# Mutating a minibinder against a Burkholderiales response regulator

The target is a two-component system response regulator from Burkholderiales, possibly a single domain of it: MRTLFVEDNAELREQIGELLAEEGLAVVDCDCAEDALRLYTTQRFDLVITDVSLPQMSGIDLARAILRAQPGAWVVFLSGYALGENLSSFGPHVRALLKPFELEQLQALVEAVRASCSLRA

The starting design is a 91-residue minibinder: MNRKEMLESLKNVYESYPEEEQKELKELLEKKAKEKGLPELTEENFFEIMYEILSLDKEFREKFKSAYKTLKEAEVERIKELKKERREKRQ

Folding the sequences together gives this model.
């Protein structure tokens, strides 16, 4: 699964990117929402994973822009507080990981995306 | 570092600030939490709400840059722990 991963902190971006790759994701990372949106519009991604706290355009702003164009897109927020039931207002395939997250939580999300992609194939 | 340990680290950074700055930060946190529709601050939820607002609000992040740095460092530590857990489970 081709995955766009957005995180502004260089060390965290590297560490999470490696963990995602170990889970079998084909990761393209970037350090800001503006570049992520450009990549999303020029390439195909099965999954977007974004930190909420980005320097200028937030991860929430990024997700809104993506979902405006692709309402069924898989978007996972990395968040410091439970975003709760408001995730459904973003789209049917929007999820969140409460930071700091557990390995099992990440694995369950990856499995859900894989299952969704397999049904379409 | 689990979530409880991360919140304790945030508390330690906050309490290291002069009382005057702690008061300014608390007032700003109350304002931002209200704007976001988050619960009223209590002693029990104070650092959880702060963690959320640091994640969502640029003005608060700028006011409390050391806390933001602390959060990112703790997040890196957690990911390294998860990679170790993953390797250990595969043995």
């Amino acid at each position: 699964m081709r995955t766009l991963f957005v995180e502004d902190n260089a060390e965290l971006r590297e560490q999470i990117g490696e963990l995602l790759a170990e889970e079998g994701l084909a990761v393209v990372d970037c350090d800001c929402a503006e570049d992520a949106l450009r990549l999303y519009t020029t390439q195909r991604f099965d999954l977007v994973i974004t930190d909420v706290s980005l320097p200028q355009m937030s991860g929430i702003d990024l997700a809104r822009a993506i979902l405006r164009a692709q309402p069924g897109a898989w978007v996972v927020f990395l968040s410091g507080y439970a975003l709760g039931e408001n995730l459904s207002s973003f789209g049917p395939h929007v999820r969140a990981l409460l930071k700091p997250f557990e390995l099992e939580q990440l694995q369950a999300l990856v499995e859900a995306v894989r299952a969704s992609c397999s049904l379409r194939a | 570092m689990n979530r409880k340990e991360m919140l304790e680290s945030l508390k330690n950074v906050y309490e290291s600030y002069p009382e005057e700055e702690q008061k300014e930060l608390k007032e700003l946190l109350e304002k931002k939490a209200k704007e976001k529709g988050l619960p009223e601050l209590t002693e029990e939820n104070f650092f959880e709400i702060m963690y959320e607002i640091l994640s969502l609000d640029k003005e608060f992040r700028e006011k409390f840059k050391s806390a933001y740095k602390t959060l990112k460092e703790a997040e890196v530590e957690r990911i390294k722990e998860l990679k170790k857990e993953r390797r250990e489970k595969r043995q």

Binder helix 5 lies along the target helix running from Glu11 to Glu23, where Leu12, Ile16 and Leu19 form a hydrophobic strip edged by glutamates. It also meets the target loop from Lys99 to Glu102 and the helix just beyond. Binder helices 1 and 3 cover the neighbouring target residues Gly80, Tyr81, Lys99 and Pro100.

All structures and binding outcomes here are computer predictions, not measurements. Each candidate is made from the running best, initially the starting design, and compared with it.

## Candidate 1: p.Arg3Gln and p.Arg86Leu

With p.Arg3Gln and p.Arg86Leu, predicted binding is about the same. In binder helix 1, Arg3 hydrogen-bonds to the backbone of target Gly80 and Lys99, whereas glutamine only grazes target Pro100. In helix 5, Leu86 gives up a salt bridge to target Glu23 but stays against Glu22 and Leu103. Binder Arg87 and Arg90 now engage target Glu22, which may compensate.

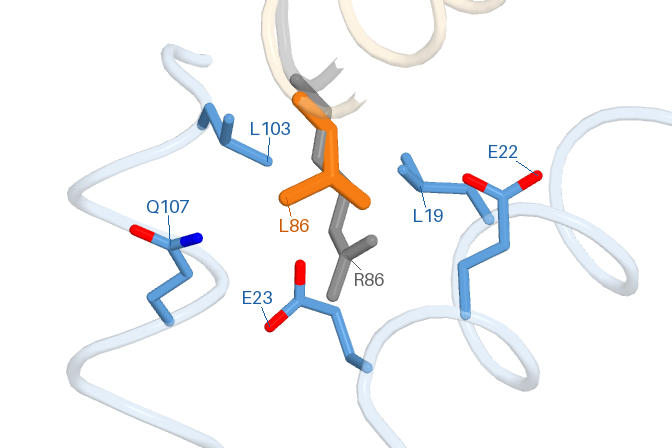
The p.Arg86Leu site, with the old side chain gray, the new one orange, and target residues including Glu22, Glu23 and Leu103 blue. Dashes in these pictures mark polar contacts in a single prediction; a bond that most other predictions lack is treated as absent in the text.

## Candidate 2: p.Lys72Ile and p.Ile79Ala

Pairing p.Lys72Ile with p.Ile79Ala in helix 5 leaves expected affinity essentially unchanged. Binder Ile72 removes a positive charge near target Lys99 and rests against Asn9. Binder Ala79 keeps target Gln15 but cannot reach Ile16, Leu19 or Phe101. Relieved repulsion might offset the lost packing, though neither effect is isolated.

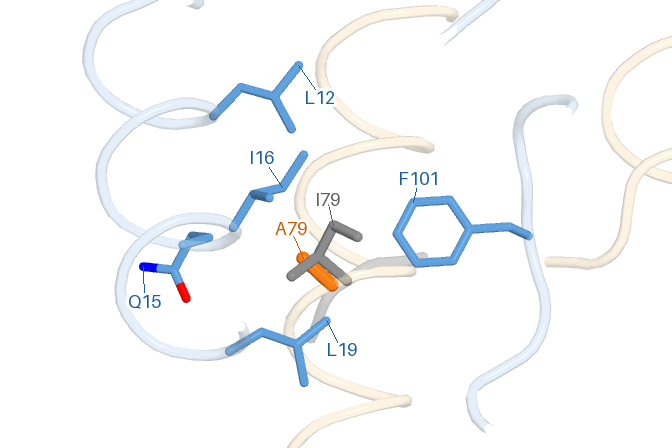
Binder p.Ile79Ala facing target Gln15, Ile16, Leu19 and Phe101.

## Candidate 3: p.Arg3Thr and p.Glu75Gln

The design carrying p.Arg3Thr and p.Glu75Gln is a poorer predicted binder. It cannot be placed reliably on the target, so its contacts are unknown. Threonine is probably too short for the hydrogen bonds of binder Arg3, but candidate 1 tolerates losing those. The change to binder Glu75, which lies against target Leu12, may therefore contribute.

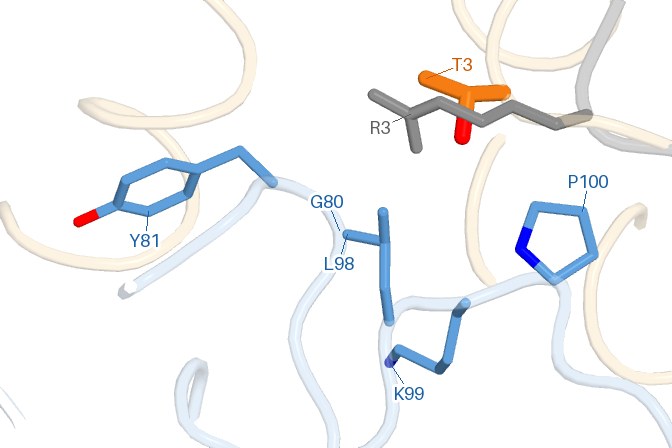
Binder p.Arg3Thr with target Gly80, Lys99 and Pro100.

## Candidate 4: p.Glu48Gln and p.Tyr51Phe

Predicted binding holds steady with p.Glu48Gln and p.Tyr51Phe, both in helix 3. Binder residue 48 lets go of target Tyr81, while residue 51, now without its hydroxyl, keeps target Gly80 and loses Lys99. New contacts from binder Ser55 to target Ser53 and from binder Leu56 to target Tyr81 may balance these losses.

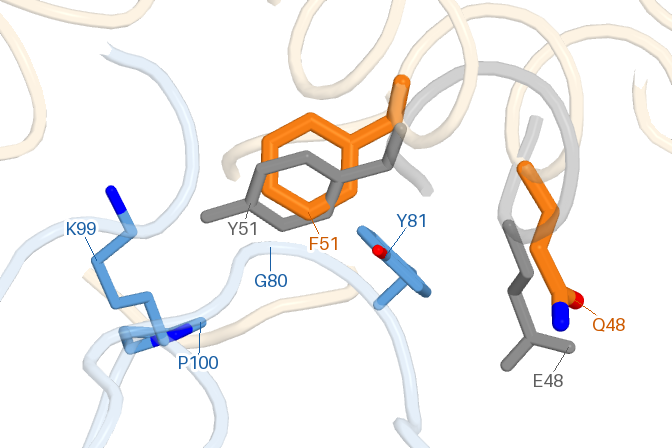
Binder p.Tyr51Phe and p.Glu48Gln with target Gly80, Tyr81 and Lys99.

## Candidate 5: p.Val76Asn and p.Arg86Leu

Together, p.Val76Asn and p.Arg86Leu make little difference to predicted affinity. Binder Val76 sits against target Glu11 and Leu12, whereas the polar asparagine only brushes Glu11. Binder Leu86 retains just its packing with target Glu22. For a second time, the salt bridge to target Glu23 looks dispensable.

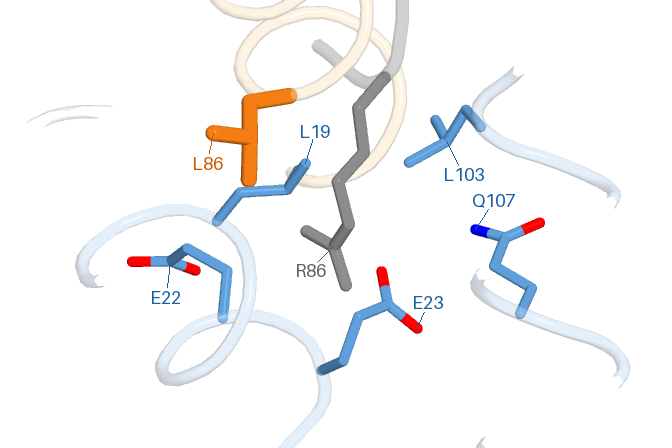
Binder p.Arg86Leu near target Leu19, Glu22, Glu23 and Leu103.

## Candidate 6: p.Lys58Pro

The single mutation p.Lys58Pro gives a comparable predicted binder. Neither residue makes a lasting target contact from this position in binder helix 4. Proline often disturbs helices, but the modelled interface appears indifferent to it here.

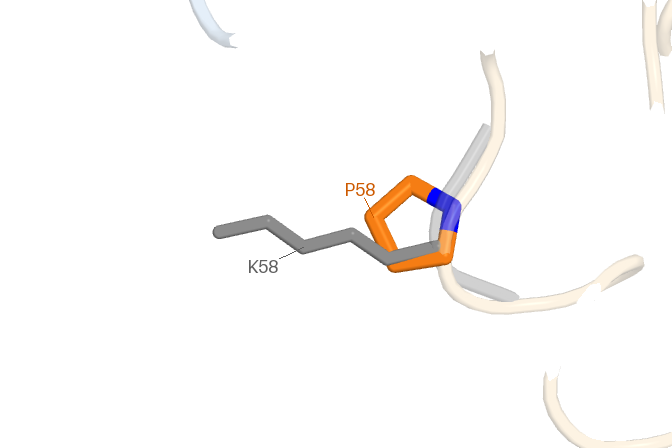
Binder p.Lys58Pro, with the old binder overlaid on the new pose and no target residue near enough to draw.

## Candidate 7: p.Lys72Ala

On its own, p.Lys72Ala is expected to reduce affinity. Removing a positive charge near target Lys99 might seem helpful, yet no dependable binding pose remains. Since isoleucine is tolerated in candidate 2, albeit with a second mutation, binder position 72 may need side-chain bulk more than charge.

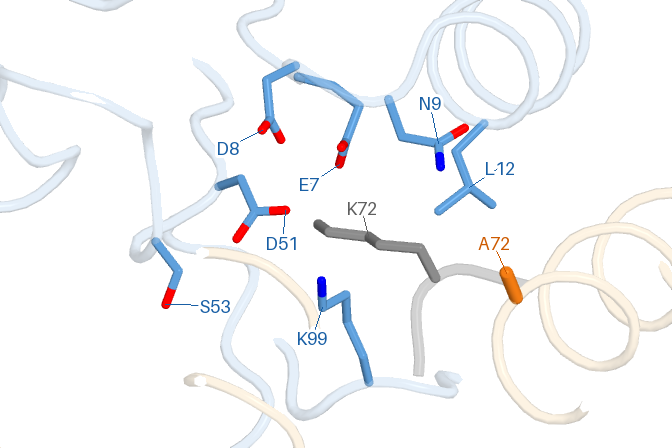
Binder p.Lys72Ala among target Glu7, Asp8, Asn9, Asp51 and Lys99.

## Candidate 8: p.Arg78Leu and p.Lys83Glu

With p.Arg78Leu and p.Lys83Glu, predicted binding is far weaker, and the complex is too uncertain to read. In the running best, binder Arg78 forms a salt bridge with target Glu102, and binder Lys83 forms one with target Glu18. Both positive charges disappear, and a carboxylate is placed opposite an acidic helix. Repulsion is a plausible cause, but the mutations cannot be separated.

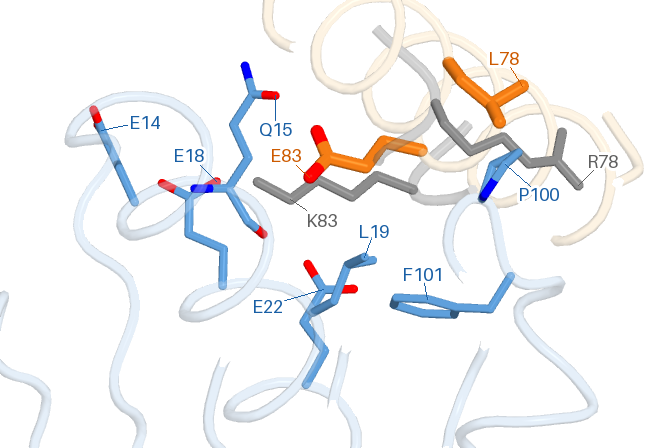
Binder p.Lys83Glu and p.Arg78Leu with target Gln15, Glu18, Glu22 and Pro100.

## Candidate 9: p.Lys83His and p.Arg86Phe

Combining p.Lys83His and p.Arg86Phe yields a poorer predicted binder with no trustworthy pose. The original binder side chains pair with target Glu18 and Glu23, which largely uncharged rings would struggle to do. Because leucine is tolerated at binder position 86, the loss of Lys83 or the shape of phenylalanine is the likelier problem.

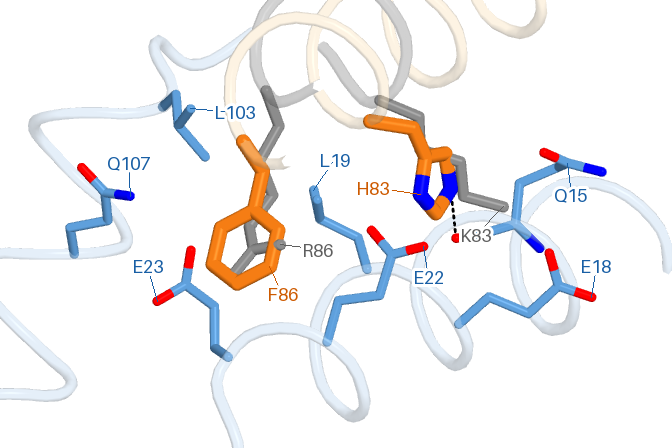
Binder p.Lys83His and p.Arg86Phe opposite target Gln15, Glu18, Glu22 and Glu23.

## Candidate 10: p.Tyr51Trp and p.Arg78His

Introducing p.Tyr51Trp and p.Arg78His gives a better predicted binder, and both mutations pass into the running best. Binder Trp51 covers target Gly80 and Lys99 as tyrosine does, with a broader ring. Binder His78 stays against target Pro100 and trades the Glu102 salt bridge for a hydrogen bond to the Phe101 backbone. Either change could improve the fit to these loops.

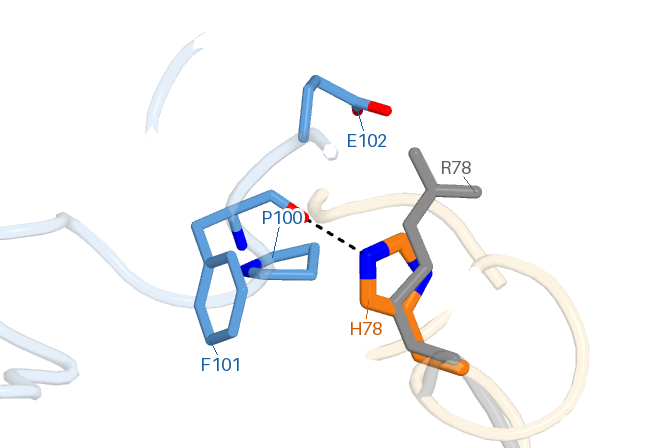
Binder p.Arg78His beside target Pro100, Phe101 and Glu102.

## Candidate 11: p.Glu75Arg

The charge reversal p.Glu75Arg weakens predicted binding. In the new running best, binder Glu75 forms a salt bridge with target Lys99, despite lying near the acidic Glu7 and Asp51. Arginine keeps the packing but sets a positive charge beside that lysine, and binder Lys72 loses its bridge to target Glu7. Pairing with Lys99 seems to matter more than avoiding the nearby acids.

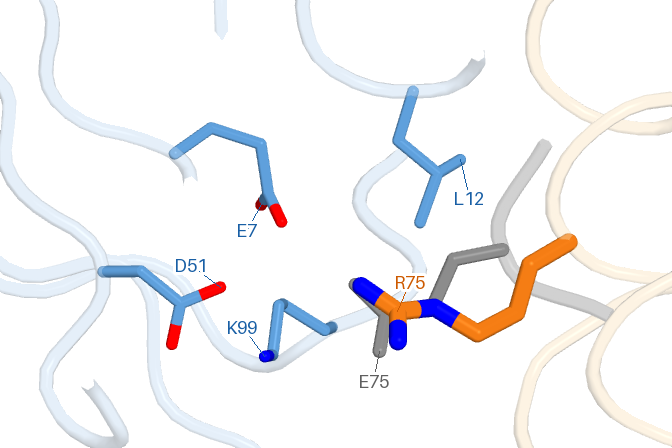
Binder p.Glu75Arg among target Glu7, Leu12, Asp51 and Lys99.

## Candidate 12: p.Met6Tyr and p.Glu75Gln

The mutations p.Met6Tyr and p.Glu75Gln are together expected to reduce affinity. Binder Tyr6 touches target Pro100 just as methionine does, while binder Gln75 replaces the salt bridge to target Lys99 with a hydrogen bond. The lost charge fits the other results at position 75, although the bulkier tyrosine may also cost something.

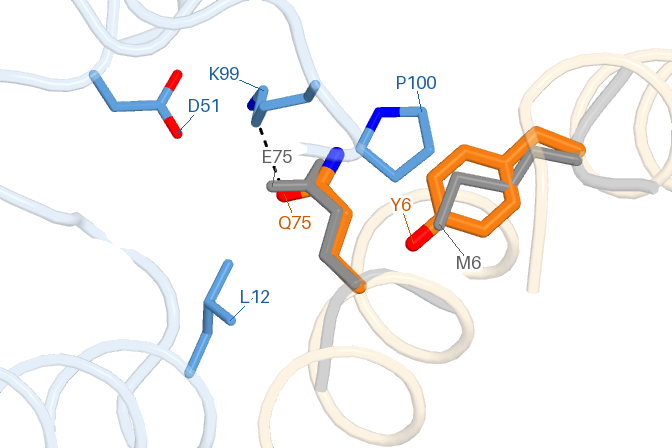
Binder p.Glu75Gln and p.Met6Tyr with target Leu12, Asp51, Lys99 and Pro100.

## Candidate 13: p.Arg3Met and p.Glu85Asp

With p.Arg3Met and p.Glu85Asp, the design is a much poorer predicted binder and has no reliable placement. Methionine cannot reproduce the side-chain hydrogen bonds of binder Arg3. Binder Asp85 keeps a negative charge at a position near target Glu102 and Glu104, and suits a helix less well than glutamate. Given that glutamine is tolerated at position 3, the known contacts do not explain so large a drop.

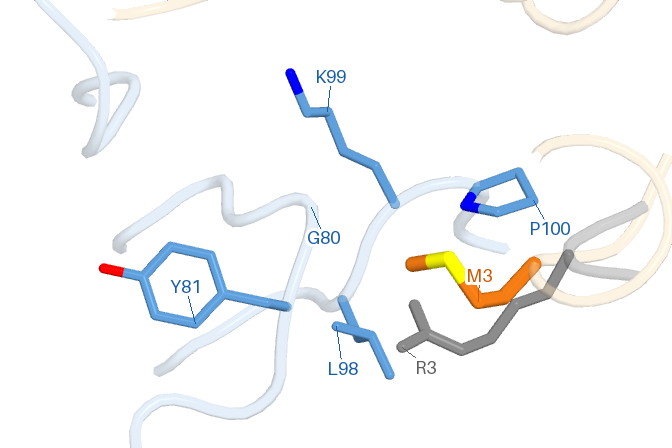
Binder p.Arg3Met with target Gly80, Leu98, Lys99 and Pro100.

## Candidate 14: p.Tyr68Leu

Predicted binding is weaker after p.Tyr68Leu. From helix 5, binder Tyr68 hydrogen-bonds to target Asp8 and the backbone of Ser53, and also leans on that serine. Leucine, shorter and lacking a hydroxyl, holds no steady contact. This polar patch appears to reward tyrosine's reach and hydrogen bonding.

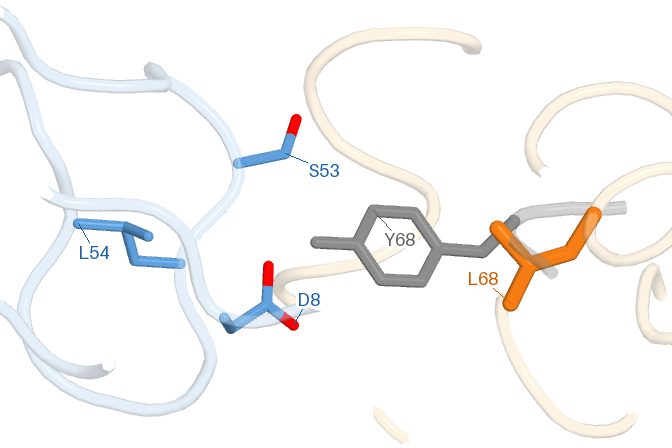
Binder p.Tyr68Leu near target Asp8, Ser53 and Leu54.

## Candidate 15: p.Glu75Ala and p.Arg86Tyr

Expected affinity falls with p.Glu75Ala and p.Arg86Tyr. Binder Ala75 loses target Lys99 and scarcely reaches Leu12, and the bridge from binder Lys72 to target Glu7 goes again. Binder Tyr86 keeps arginine's contacts except the salt bridge to target Glu23. That bridge looks expendable in earlier candidates, so suspicion falls mainly on position 75.

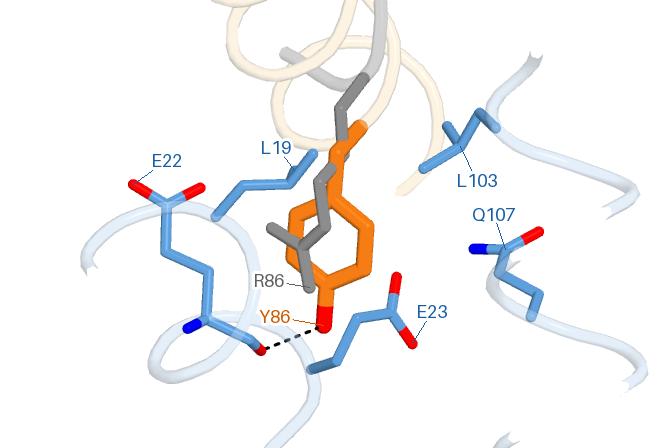
Binder p.Arg86Tyr beside target Glu22, Glu23 and Leu103.

## Candidate 16: p.Val76Phe

The mutation p.Val76Phe makes a poorer predicted binder. The ring keeps target Glu11 and Leu12 and adds Gln15, but binder Lys80 loses its packing with Gln15, as does binder Lys72 with target Asn9. A large side chain may displace its neighbours here, and new helix 3 contacts with target Val52 and Ile60 apparently do not compensate.

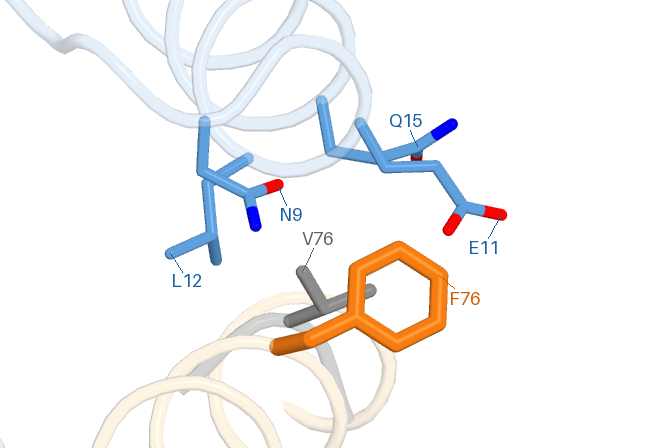
Binder p.Val76Phe with target Asn9, Glu11, Leu12 and Gln15.

## Candidate 17: p.His78Met and p.Ile79Val

For p.His78Met with p.Ile79Val, predicted binding is weaker. Binder Met78 lies against target Pro100 and Phe101 but lacks histidine's hydrogen bond, and the shorter binder Val79 no longer reaches Phe101. Alanine is tolerated at position 79 in candidate 2, which tentatively points to the missing hydrogen bond.

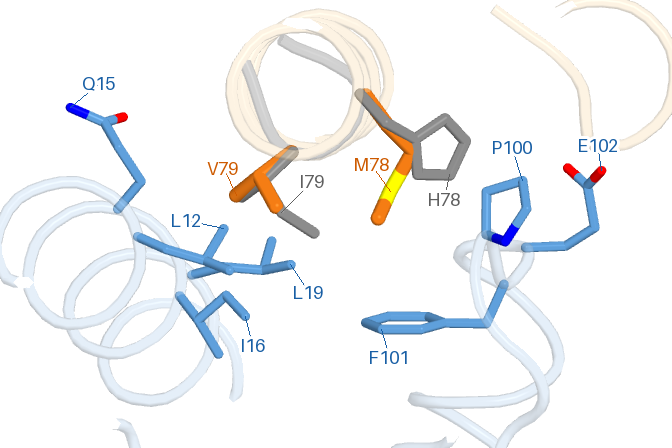
Binder p.Ile79Val and p.His78Met with target Ile16, Leu19, Pro100 and Phe101.

## Candidate 18: p.Ser55Glu

The mutation p.Ser55Glu is expected to enhance affinity greatly, and it joins the running best. In helix 3, binder Ser55 only skims the target loops. Glutamate reaches far enough to form a salt bridge with target Lys99, hydrogen-bond to the Gly80 backbone and settle against Gly80 and Tyr81. These gains appear to outweigh its proximity to the negatively charged target Asp51.

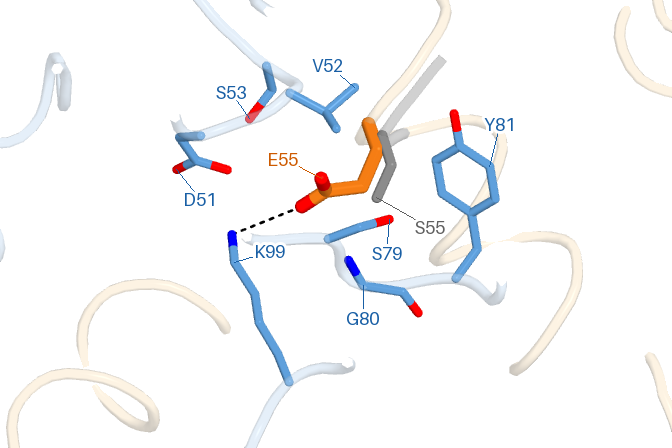
Binder p.Ser55Glu among target Asp51, Gly80, Tyr81 and Lys99.

## The final design: p.Tyr51Trp, p.Ser55Glu and p.Arg78His

Candidate 18 is the overall best, a far better predicted binder than the starting design, with a confidently modelled interface.

Its sequence is: MNRKEMLESLKNVYESYPEEEQKELKELLEKKAKEKGLPELTEENFFEIMWEILELDKEFREKFKSAYKTLKEAEVEHIKELKKERREKRQ

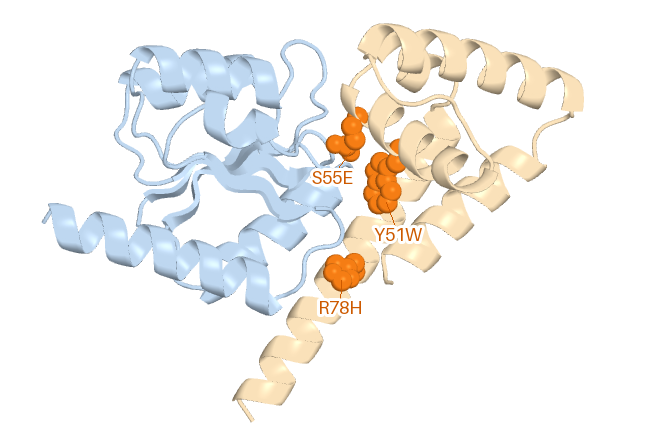
The whole final complex, with the target pale blue, the binder pale orange and the side chains that differ from the start as orange spheres.

## What this target wants from a binder

The predictions favor acidic side chains that reach target Lys99. Binder Glu55 gives the clearest gain, and every candidate that replaces binder Glu75 fares worse. Nearby, they favor binder Tyr68 for hydrogen bonding around target Ser53, and a substantial side chain at position 72, where lysine ends up paired with target Glu7, Asp8 and Asp51.

Against the target's Gly80 and Lys99 to Phe101 loops, the preferred combination is a broad aromatic at binder position 51 and a hydrogen-bonding histidine at 78, though their shares of the gain are unresolved. Along the target helix, compact binder Val76 and hydrophobic Ile79 and Leu82 cover the nonpolar strip, while binder Lys80 and Lys83 meet its acidic edge. Binder positions 48, 58 and 86 look more forgiving.

The predictions argue against a positive charge at binder position 75, alanine at 72, leucine at 68 and a bulky ring at 76. Keeping binder Lys83 and Arg3 also seems prudent, although that evidence comes only from paired mutations, and glutamine is tolerated at position 3.